The target is the Pathogenicity locus protein: MDKNKSKNTDLESVPGVGKNIAQDLRDMGINRVDELKGQDPEDMYARLTILRGRHIDRCMLYVFRCAVYYASNDKHDPELLKWWNWKDI

The starting antibody Fv, numbered sequentially along each chain: VH: QVQLVQSGAEVKKPGASVKVSCKASGYTFTSNNMNWMRQAPGQGLEWMGWIEAGTGSTTYADKFQGRVTFTLDTSISTAYMELSRLRSDDTAVYYCARLELTSNGKVKEKWGQGTLVTVSS VL: DVVMTQSPLSLPVTLGQPASISCRSSQSLSKSYGLSFLHWYLQKPGQSPQLLIYLASYRAWGVPDRFSGSGSGTDFTLKISRVEAEDVGVYYCMQSHHTPRTFGQGTKLEIK

Modelled complex:
């Protein structure tokens, strides 16, 4: 694992992140799961919003919150891997 | 270090057309929209529309619909704005601009240096 | 078209003092619970405009933290905590929520 990037650097391994959201992250310069550590989900949401030039569904912010939690912790509460549980807290 | 370099100033007669080029140079990580604005002498800014880099899809402000055309030549990283049936009140500095992310993922918007188009009889 | 109204239109300021510019839109610049599509630009004398603040409150790269933005709905404010000589120019707000995108009429900031 820690010397092999394949399991922990694939963006689509992050809960709630499929092909489209993985591309959104890459468009923001985030190419690996460990690059989510230290990111501010509110700032990520704003960056994607201005990059796309239109309103982005607020659920994307919830996905980003979940993604940063996932990448920032070695072990996870299963309920916190459900991106919809990150709705405005 | 991405720059947007625009074509030079133009003097045109009423009824003519002008085509302004906007070339992106340097390294960039974006497939973002190219916006076009203009600024008449001593006046504020006016948005003319945009072209989507990935699709070529265009959106024009209603005021310019039917007179303006945006195009891209992706092989030379160049956007074009053509304005037809020019009038004296089209005299302005024309700008291209697009949003970019820096290498550190921060937001920056790049503007061309501007192209003065003078329309006079 | 959404009308953007800036106040004041002329803003003479003493170096080192704060400055505040208001921008009001004729329509809301966000969807429910969404970000406000209000941006601030500075056009220094003889230069192209530069983005200062996007989505009401986020600073663009390279913009000093003495610049801050706030507001929501239809009322927005740009603040400069301590004006410096390099801040001279015309400030524009711009909305990108409605098509066409529209700019305020500009606020000329001068050192008195």
């Amino acid at each position: 694992m820690d010397k092999n990037k394949s399991k922990n650097t694939d963006l689509e391994s992050v809960p709630g992140v499929g092909k489209n959201i993985a591309q959104d992250l890459r468009d923001m310069g985030i190419n690996r799961v460990d690059e989510l550590k230290g990111q501010d989900p509110e700032d990520m949401y704003a960056r994607l919003t201005i990059l796309r030039g239109r309103h982005i569904d607020r659920c994307m912010l919830y996905v980003f919150r979940c993604a940063v939690y996932y990448a920032s912790n070695d072990k996870h509460d299963p309920e916190l891997l459900k991106w919809w549980n990150w709705k405005d807290i | 270090q991405v720059q947007l370099v625009q074509s030079g100033a133009e003097v045109k007669k009423p009824g003519a057309s002008v085509k302004v080029s906007c070339k992106a140079s340097g390294y960039t990580f974006t497939s973002n929209n190219m916006n076009w604005m203009r600024q008449a002498p001593g006046q504020g800014l006016e948005w003319m529309g945009w072209i989507e880099a990935g699709t070529g899809s265009t959106t024009y402000a209603d005021k310019f619909q039917g007179r303006v055309t945006f195009t891209l030549d992706t092989s030379i990283s160049t956007a074009y704005m053509e304005l037809s049936r020019l009038r004296s009140d089209d005299t302005a500095v024309y700008y291209c601009a697009r949003l970019e992310l820096t290498s550190n993922g921060k937001v920056k918007e790049k503007w061309g240096q501007g192209t003065l188009v003078t329309v006079s009889s | 078209d959404v009308v953007m109204t800036q106040s004041p239109l002329s803003l003479p300021v003493t170096l080192g003092q704060p400055a505040s510019i208001s921008c009001r839109s004729s329509q809301s610049l966000s969807k429910s619970y969404g970000l406000s599509f209000l941006h601030w630009y500075l056009q220094k004398p003889g230069q192209s405009p530069q983005l200062l603040i996007y989505l009401a409150s986020y600073r663009a790269w390279g913009v000093p933290d003495r610049f801050s933005g706030s507001g929501s709905g239809t009322d927005f404010t740009l603040k400069i905590s301590r004006v410096e000589a390099e801040d001279v120019g015309v400030y524009y707000c711009m909305q990108s929520h409605h098509t066409p995108r529209t700019f305020g009429q500009g606020t000329k900031l001068e050192i008195k």

All structures here are modeled, so every effect on binding is a prediction rather than a measurement.

The first trial combines VH Leu99Gly with VL Tyr33Phe/Ser96Arg. VH Leu99 rests against the target's Ile50 and Leu51, VL Tyr33 against its Arg58, and VL Ser96 grazes its Gly53. The set is predicted to impair binding severely, and no reliable bound arrangement emerges. Glycine strips a hydrophobic side chain from CDR-H3, a plausible cost, although the other replacements may share the blame.

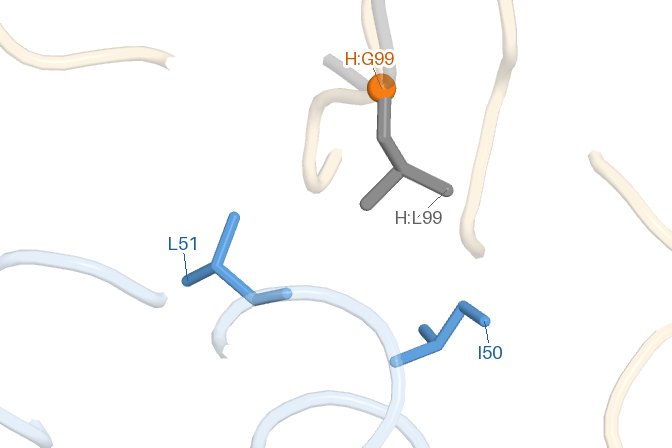
VH Leu99Gly overlaid on the earlier pose, with the old residue gray, the new one orange, and target Ile50 and Leu51 blue. Throughout, dashed lines are the polar contacts of just the one model drawn; some don't hold up in repeat predictions, and the text doesn't count them.

Trial 2 applies VH Gly105Ala and VL Leu35His/Tyr58Pro to the starting design. The VH Gly105 backbone hydrogen-bonds to target Arg47, VL Leu35 covers target Tyr45, Ala46 and Thr49, and VL Tyr58 also meets that alanine. These replacements are predicted to impair binding greatly, leaving the antibody's placement uncertain. Polar histidine may suit the patch poorly, and proline could distort CDR-L2.

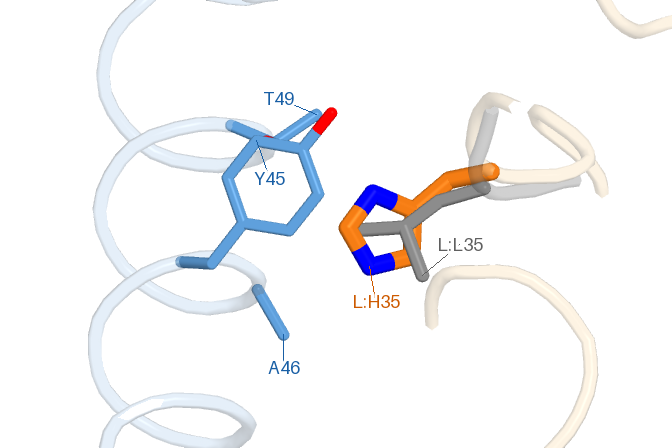
VL Leu35His beside target Tyr45, Ala46 and Thr49.

Next come VH Gly105Ile and VL Tyr33Ile/Ser96Arg, where the original residues respectively bond to target Arg47, lean on Arg58 and brush Gly53. The combination is predicted to impair binding sharply. With no dependable model of the complex, contacts cannot explain why.

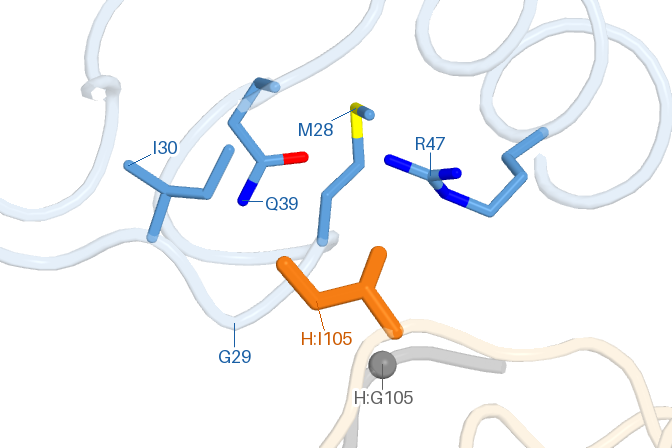
VH Gly105Ile near target Gly29, Gln39 and Arg47.

Trial 4 makes VH Thr30Phe/Val107Trp and VL Leu35Ala. VH Thr30 has no stable contact, VH Val107 sits against target Arg47 and Ile50, and VL Leu35 lies on the same helix. This is predicted to impair binding heavily, so the starting design stays. No convincing pose forms, perhaps because tryptophan crowds the helix while alanine leaves a gap.

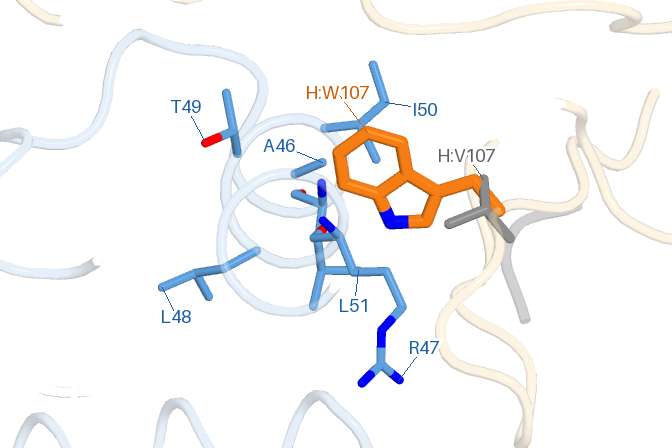
VH Val107Trp overlaid on the earlier pose, by target Arg47, Ile50 and Leu51.

Trial 5 is VH Ser31Arg/Leu101Ile. The serine, in CDR-H1, has no regular partner, while the leucine, in CDR-H3, touches target Met28 and Leu51. The pair is predicted to improve binding greatly and becomes the best design so far. VH Arg31 forms a salt bridge with target Asp27, despite the like charge of target Arg52 nearby. VH Ile101 keeps leucine's partners and adds target Arg47. Both charge pairing and a closer fit may contribute.

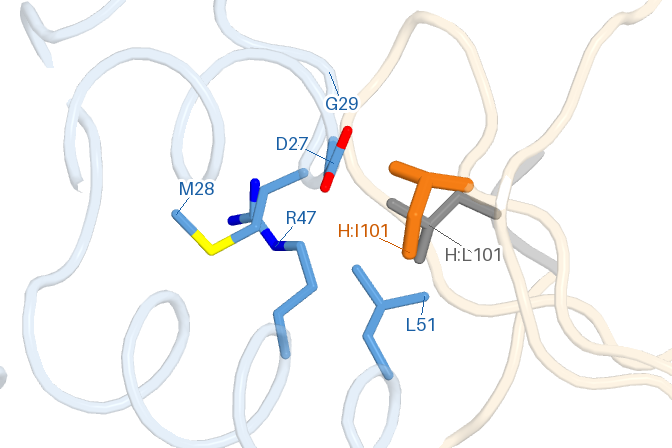
VH Leu101Ile among target Met28, Arg47 and Leu51.

On that base, trial 6 adds VH Gly105Gln/Val107Ile and VL Phe37Gln. The glycine bonds to target Arg47, the valine touches Ile50, and the phenylalanine spans Thr49, Arg54 and His55. The set is predicted to impair binding and is dropped. VH Gln105 gains hydrogen bonds to target Gln39 and the Gly29 backbone, but VL Gln37 only skims phenylalanine's partners. VH Ile107 reaches target Arg47 and Leu51, while VH Ile101 loses that arginine. The disturbed packing may outweigh the new bonds.

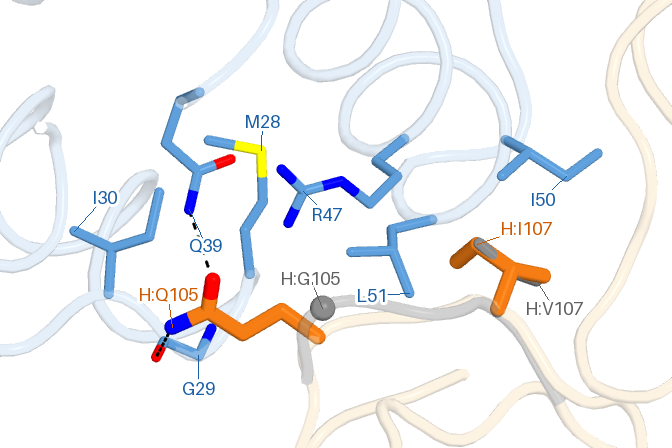
VH Gly105Gln/Val107Ile with target Gly29, Gln39, Arg47, Ile50 and Leu51.

Trial 7 brings VH Gly105Ser and VL Tyr58Phe/Arg101Ala to positions that meet target Arg47, Ala46 and, faintly, Gly53. Predicted binding is essentially unchanged, and none is kept. Serine adds a hydrogen bond to the target's Gly29 backbone, phenylalanine still covers Ala46, and alanine makes no lasting contact. The effects may be small or may cancel.

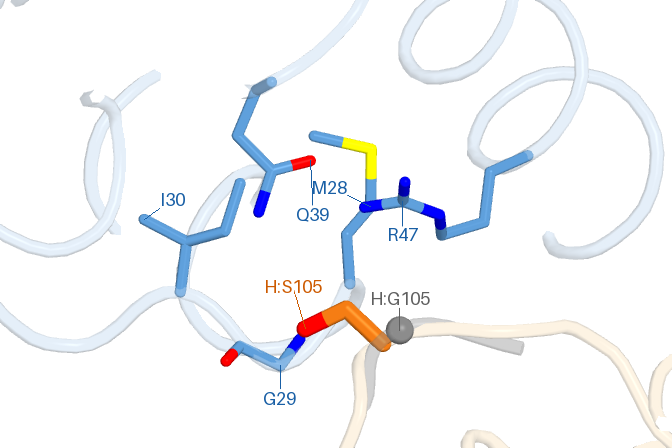
VH Gly105Ser near target Gly29, Gln39 and Arg47.

In trial 8, VH Leu99Asp/Gly105Trp and VL Leu35Met replace the leucines lying along target Tyr45 to Leu51 and the glycine bonded to Arg47. Together they are predicted to impair binding severely, and the model cannot place the antibody reliably. A charged aspartate facing hydrophobic target Ile50 and Leu51 is one likely problem, and tryptophan's bulk could be another.

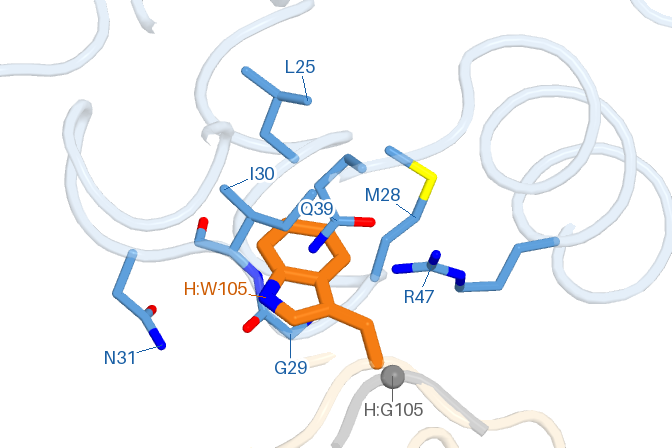
VH Gly105Trp overlaid on the earlier pose, near target Gly29, Gln39 and Arg47.

Trial 9 pairs VH Ile101Val with VL Phe37Tyr. The isoleucine contacts target Met28, Arg47 and Leu51, and the phenylalanine contacts Thr49, Arg54 and His55. The pair is predicted to impair binding. The shorter valine misses target Arg47, while tyrosine hydrogen-bonds to His55 but leaves Arg54. VL Leu35 and VL Leu55 also lose target Ala46 and Ile50 respectively, suggesting a looser fit overall.

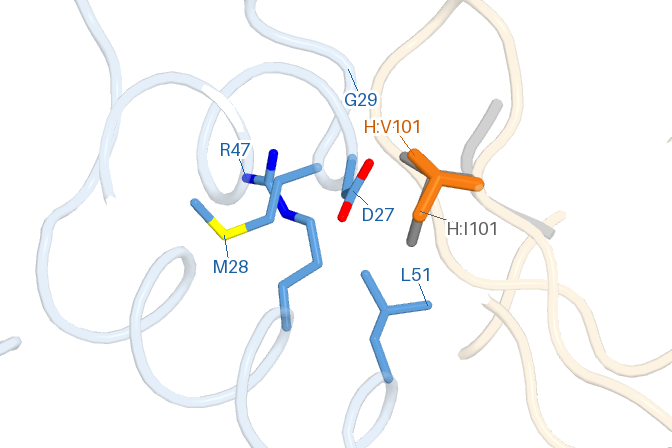
VH Ile101Val facing target Met28, Arg47 and Leu51.

Trial 10 makes VH Phe29Val/Gly105Gln and VL Tyr33Gly. VH Phe29 has no stable target contact, VH Gly105 bonds to target Arg47, and VL Tyr33 holds target Arg58 through packing and a backbone hydrogen bond. The set is predicted to improve binding and is carried forward. VH Gln105 keeps the backbone bond and again reaches target Gly29 and Gln39, while VL Gly33 scarcely meets Arg58 and VH Val29 stays out of contact. Glutamine's hydrogen bonds are a plausible source of the gain, though it is never tested alone.

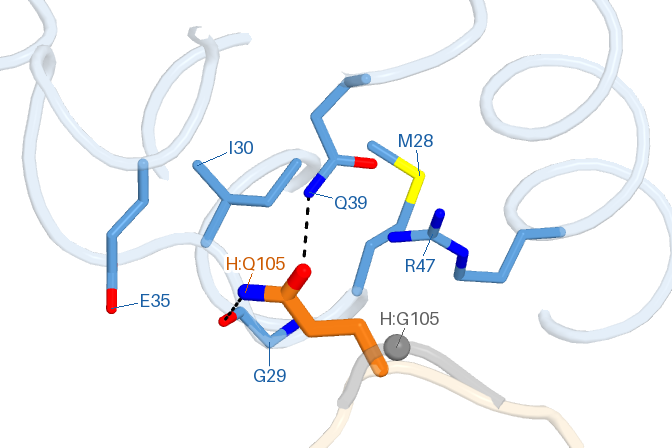
VH Gly105Gln alongside target Gly29, Gln39 and Arg47.

Trial 11 introduces VH Arg31Lys/Gln105Met and VL His39Trp. The arginine pairs with target Asp27, the glutamine bonds to Gly29, Gln39 and Arg47, and the histidine grazes Ile50. This is predicted to impair binding greatly. Methionine settles on target Ile30 and tryptophan on Ile50, but the salt bridge and glutamine's side-chain bonds vanish, and VH Leu99 loses target Leu51. The added nonpolar contact apparently cannot make up for these losses.

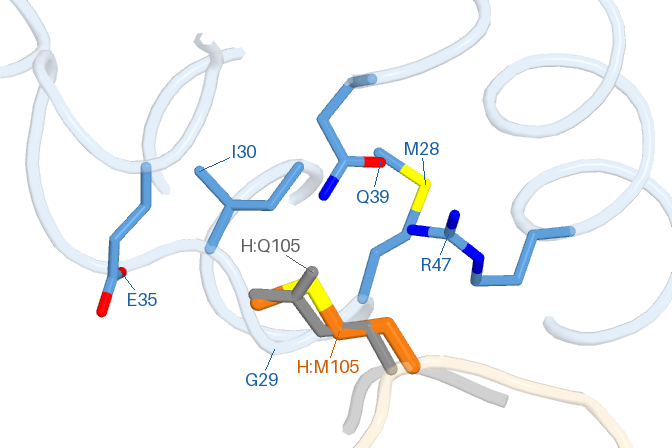
VH Gln105Met by target Gly29, Ile30, Gln39 and Arg47.

VH Asn32Leu/Leu99Ile and VL Leu55Tyr make up trial 12. VH Asn32 brushes target Leu51, VH Leu99 meets Ile50 and Leu51, and VL Leu55 covers Ala46, Thr49 and Ile50. The combination is predicted to impair binding. Those contacts survive, and new hydrogen bonds appear, including from tyrosine to the backbone of target Thr49 and Ile50. VL Phe37 loses target Arg54, but the contacts do not clearly explain the decline.

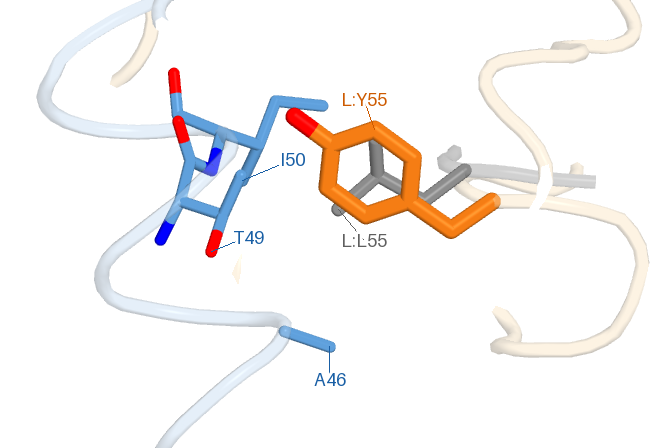
VL Leu55Tyr against target Ala46, Thr49 and Ile50.

Trial 13 is VL Lys31Leu/Tyr54Val/Arg101Gly. The lysine lies against target His55, the framework tyrosine covers Ala46 and Ile50, and the arginine just reaches Gly53. These replacements are predicted to impair binding sharply. Leucine keeps target His55, but valine retains only Ile50 and glycine has no steady partner. Losing the aromatic ring may uncover part of the helix, and glycine could loosen CDR-L3.

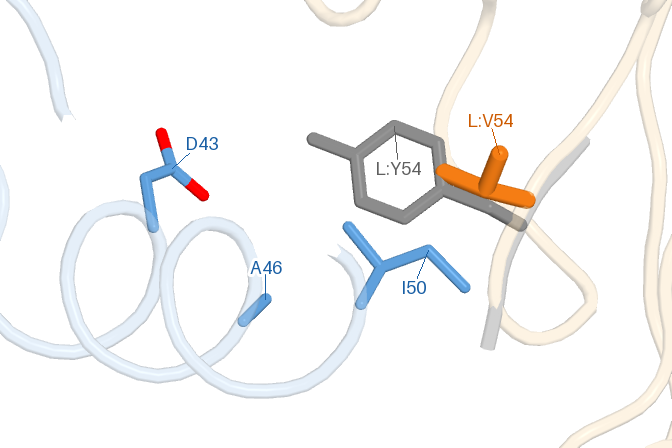
VL Tyr54Val near target Asp43, Ala46 and Ile50.

Trial 14 joins VH Leu99Ile to VL Ser32Asp/Gly34Ile. The leucine touches target Ile50 and Leu51, while in CDR-L1 the serine has no stable contact and the glycine skims target His55. The set is predicted to improve binding and becomes the best design so far. VH Ile99 keeps leucine's partners, VL Asp32 grazes target His55 and Arg58, and VL Ile34 nestles against target Tyr45 and Arg58. Elsewhere, VH Trp50 gains target Arg54, and VH Asn33 and VL Arg101 bond to the target backbone at Arg52 and Gly53, although VL Leu55 loses Ile50. Filling space beside CDR-L1 may help seat the whole interface.

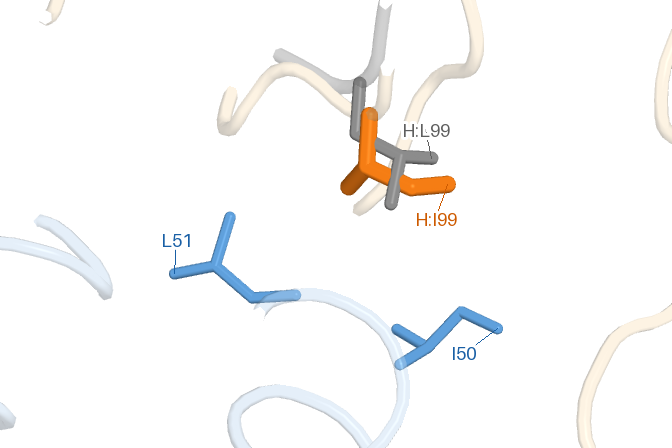
VH Leu99Ile beside target Ile50 and Leu51.

From there, trial 15 makes VL Asp32Glu/Leu55Gly. The aspartate lightly contacts target His55 and Arg58, and the leucine rests on Ala46 and Thr49. The pair is predicted to impair binding. The longer glutamate engages its neighbors more fully, but glycine gives up the helix, and both VH Trp50 and VL Phe37 lose target Arg54. The lost packing probably outweighs the gains.

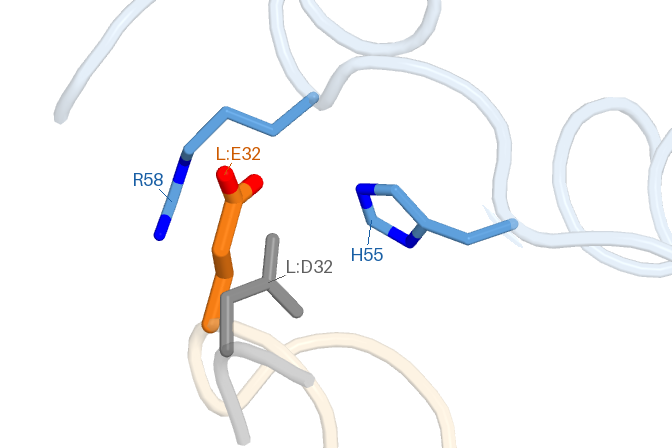
VL Asp32Glu with target His55 and Arg58.

Trial 16 combines VH Trp50Asn/Ile101Ala with VL Ile34Glu. VH Trp50 covers target Gly53 and Arg54, VH Ile101 meets Met28, Arg47 and Leu51, and VL Ile34 touches Tyr45 and Arg58. This is predicted to impair binding. Glutamate forms a salt bridge with target Arg58, but asparagine makes no lasting contact, alanine keeps only Met28, and hydrogen bonds to the target's Gly29 and Arg52 disappear. Shrinking the hydrophobic side chains likely costs more than the charge pair returns.

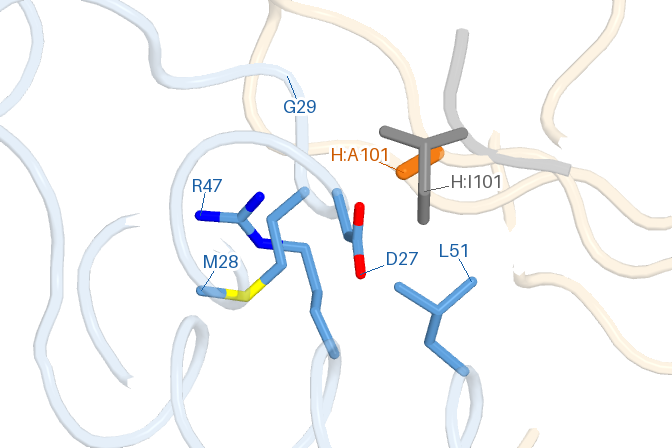
VH Ile101Ala opposite target Met28, Arg47 and Leu51.

Trial 17 is VL Lys31Glu/Phe37His. Both old residues touch target His55, and the phenylalanine also meets Thr49 and Arg54. The pair is predicted to leave binding about the same and is not adopted. Both new residues contact only target His55. Phenylalanine's wider reach may be dispensable, or the charge reversal may offset its loss.

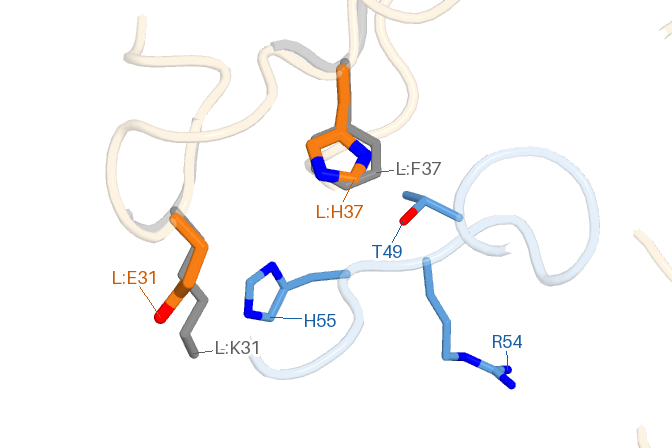
VL Lys31Glu/Phe37His around target Thr49, Arg54 and His55.

The best design overall comes from trial 14. It carries VH Phe29Val/Ser31Arg/Leu99Ile/Leu101Ile/Gly105Gln and VL Ser32Asp/Tyr33Gly/Gly34Ile, which together are predicted to improve binding greatly over the start, with a confidently modeled interface.

Its sequence: VH: QVQLVQSGAEVKKPGASVKVSCKASGYTVTRNNMNWMRQAPGQGLEWMGWIEAGTGSTTYADKFQGRVTFTLDTSISTAYMELSRLRSDDTAVYYCARIEITSNQKVKEKWGQGTLVTVSS VL: DVVMTQSPLSLPVTLGQPASISCRSSQSLSKDGILSFLHWYLQKPGQSPQLLIYLASYRAWGVPDRFSGSGSGTDFTLKISRVEAEDVGVYYCMQSHHTPRTFGQGTKLEIK

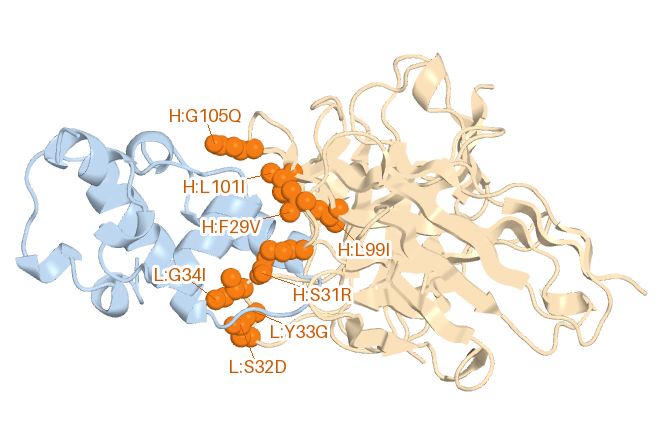
The final complex, with the target pale blue, the binder pale orange, and side chains that differ from the start as orange spheres.

For this target, the predictions favor hydrophobic cover along the helix from Tyr45 to Leu51. That means medium aliphatic side chains at VH 99, 101 and 107 and VL 35 and 55, with aromatic rings at VL 54 and 58. Isoleucine at VH 101 links target Met28 to Arg47 and Leu51. Around this core, they favor arginine at VH 31 for target Asp27, glutamine at VH 105 for target Gly29 and Gln39, isoleucine at VL 34 for target Tyr45 and Arg58, and tryptophan at VH 50 over target Gly53 and Arg54.

The predictions argue against shrinking the core side chains, putting charge or much greater bulk among them, or trading packing for a new polar contact. Because every trial changes several residues, these preferences are best supported as combinations.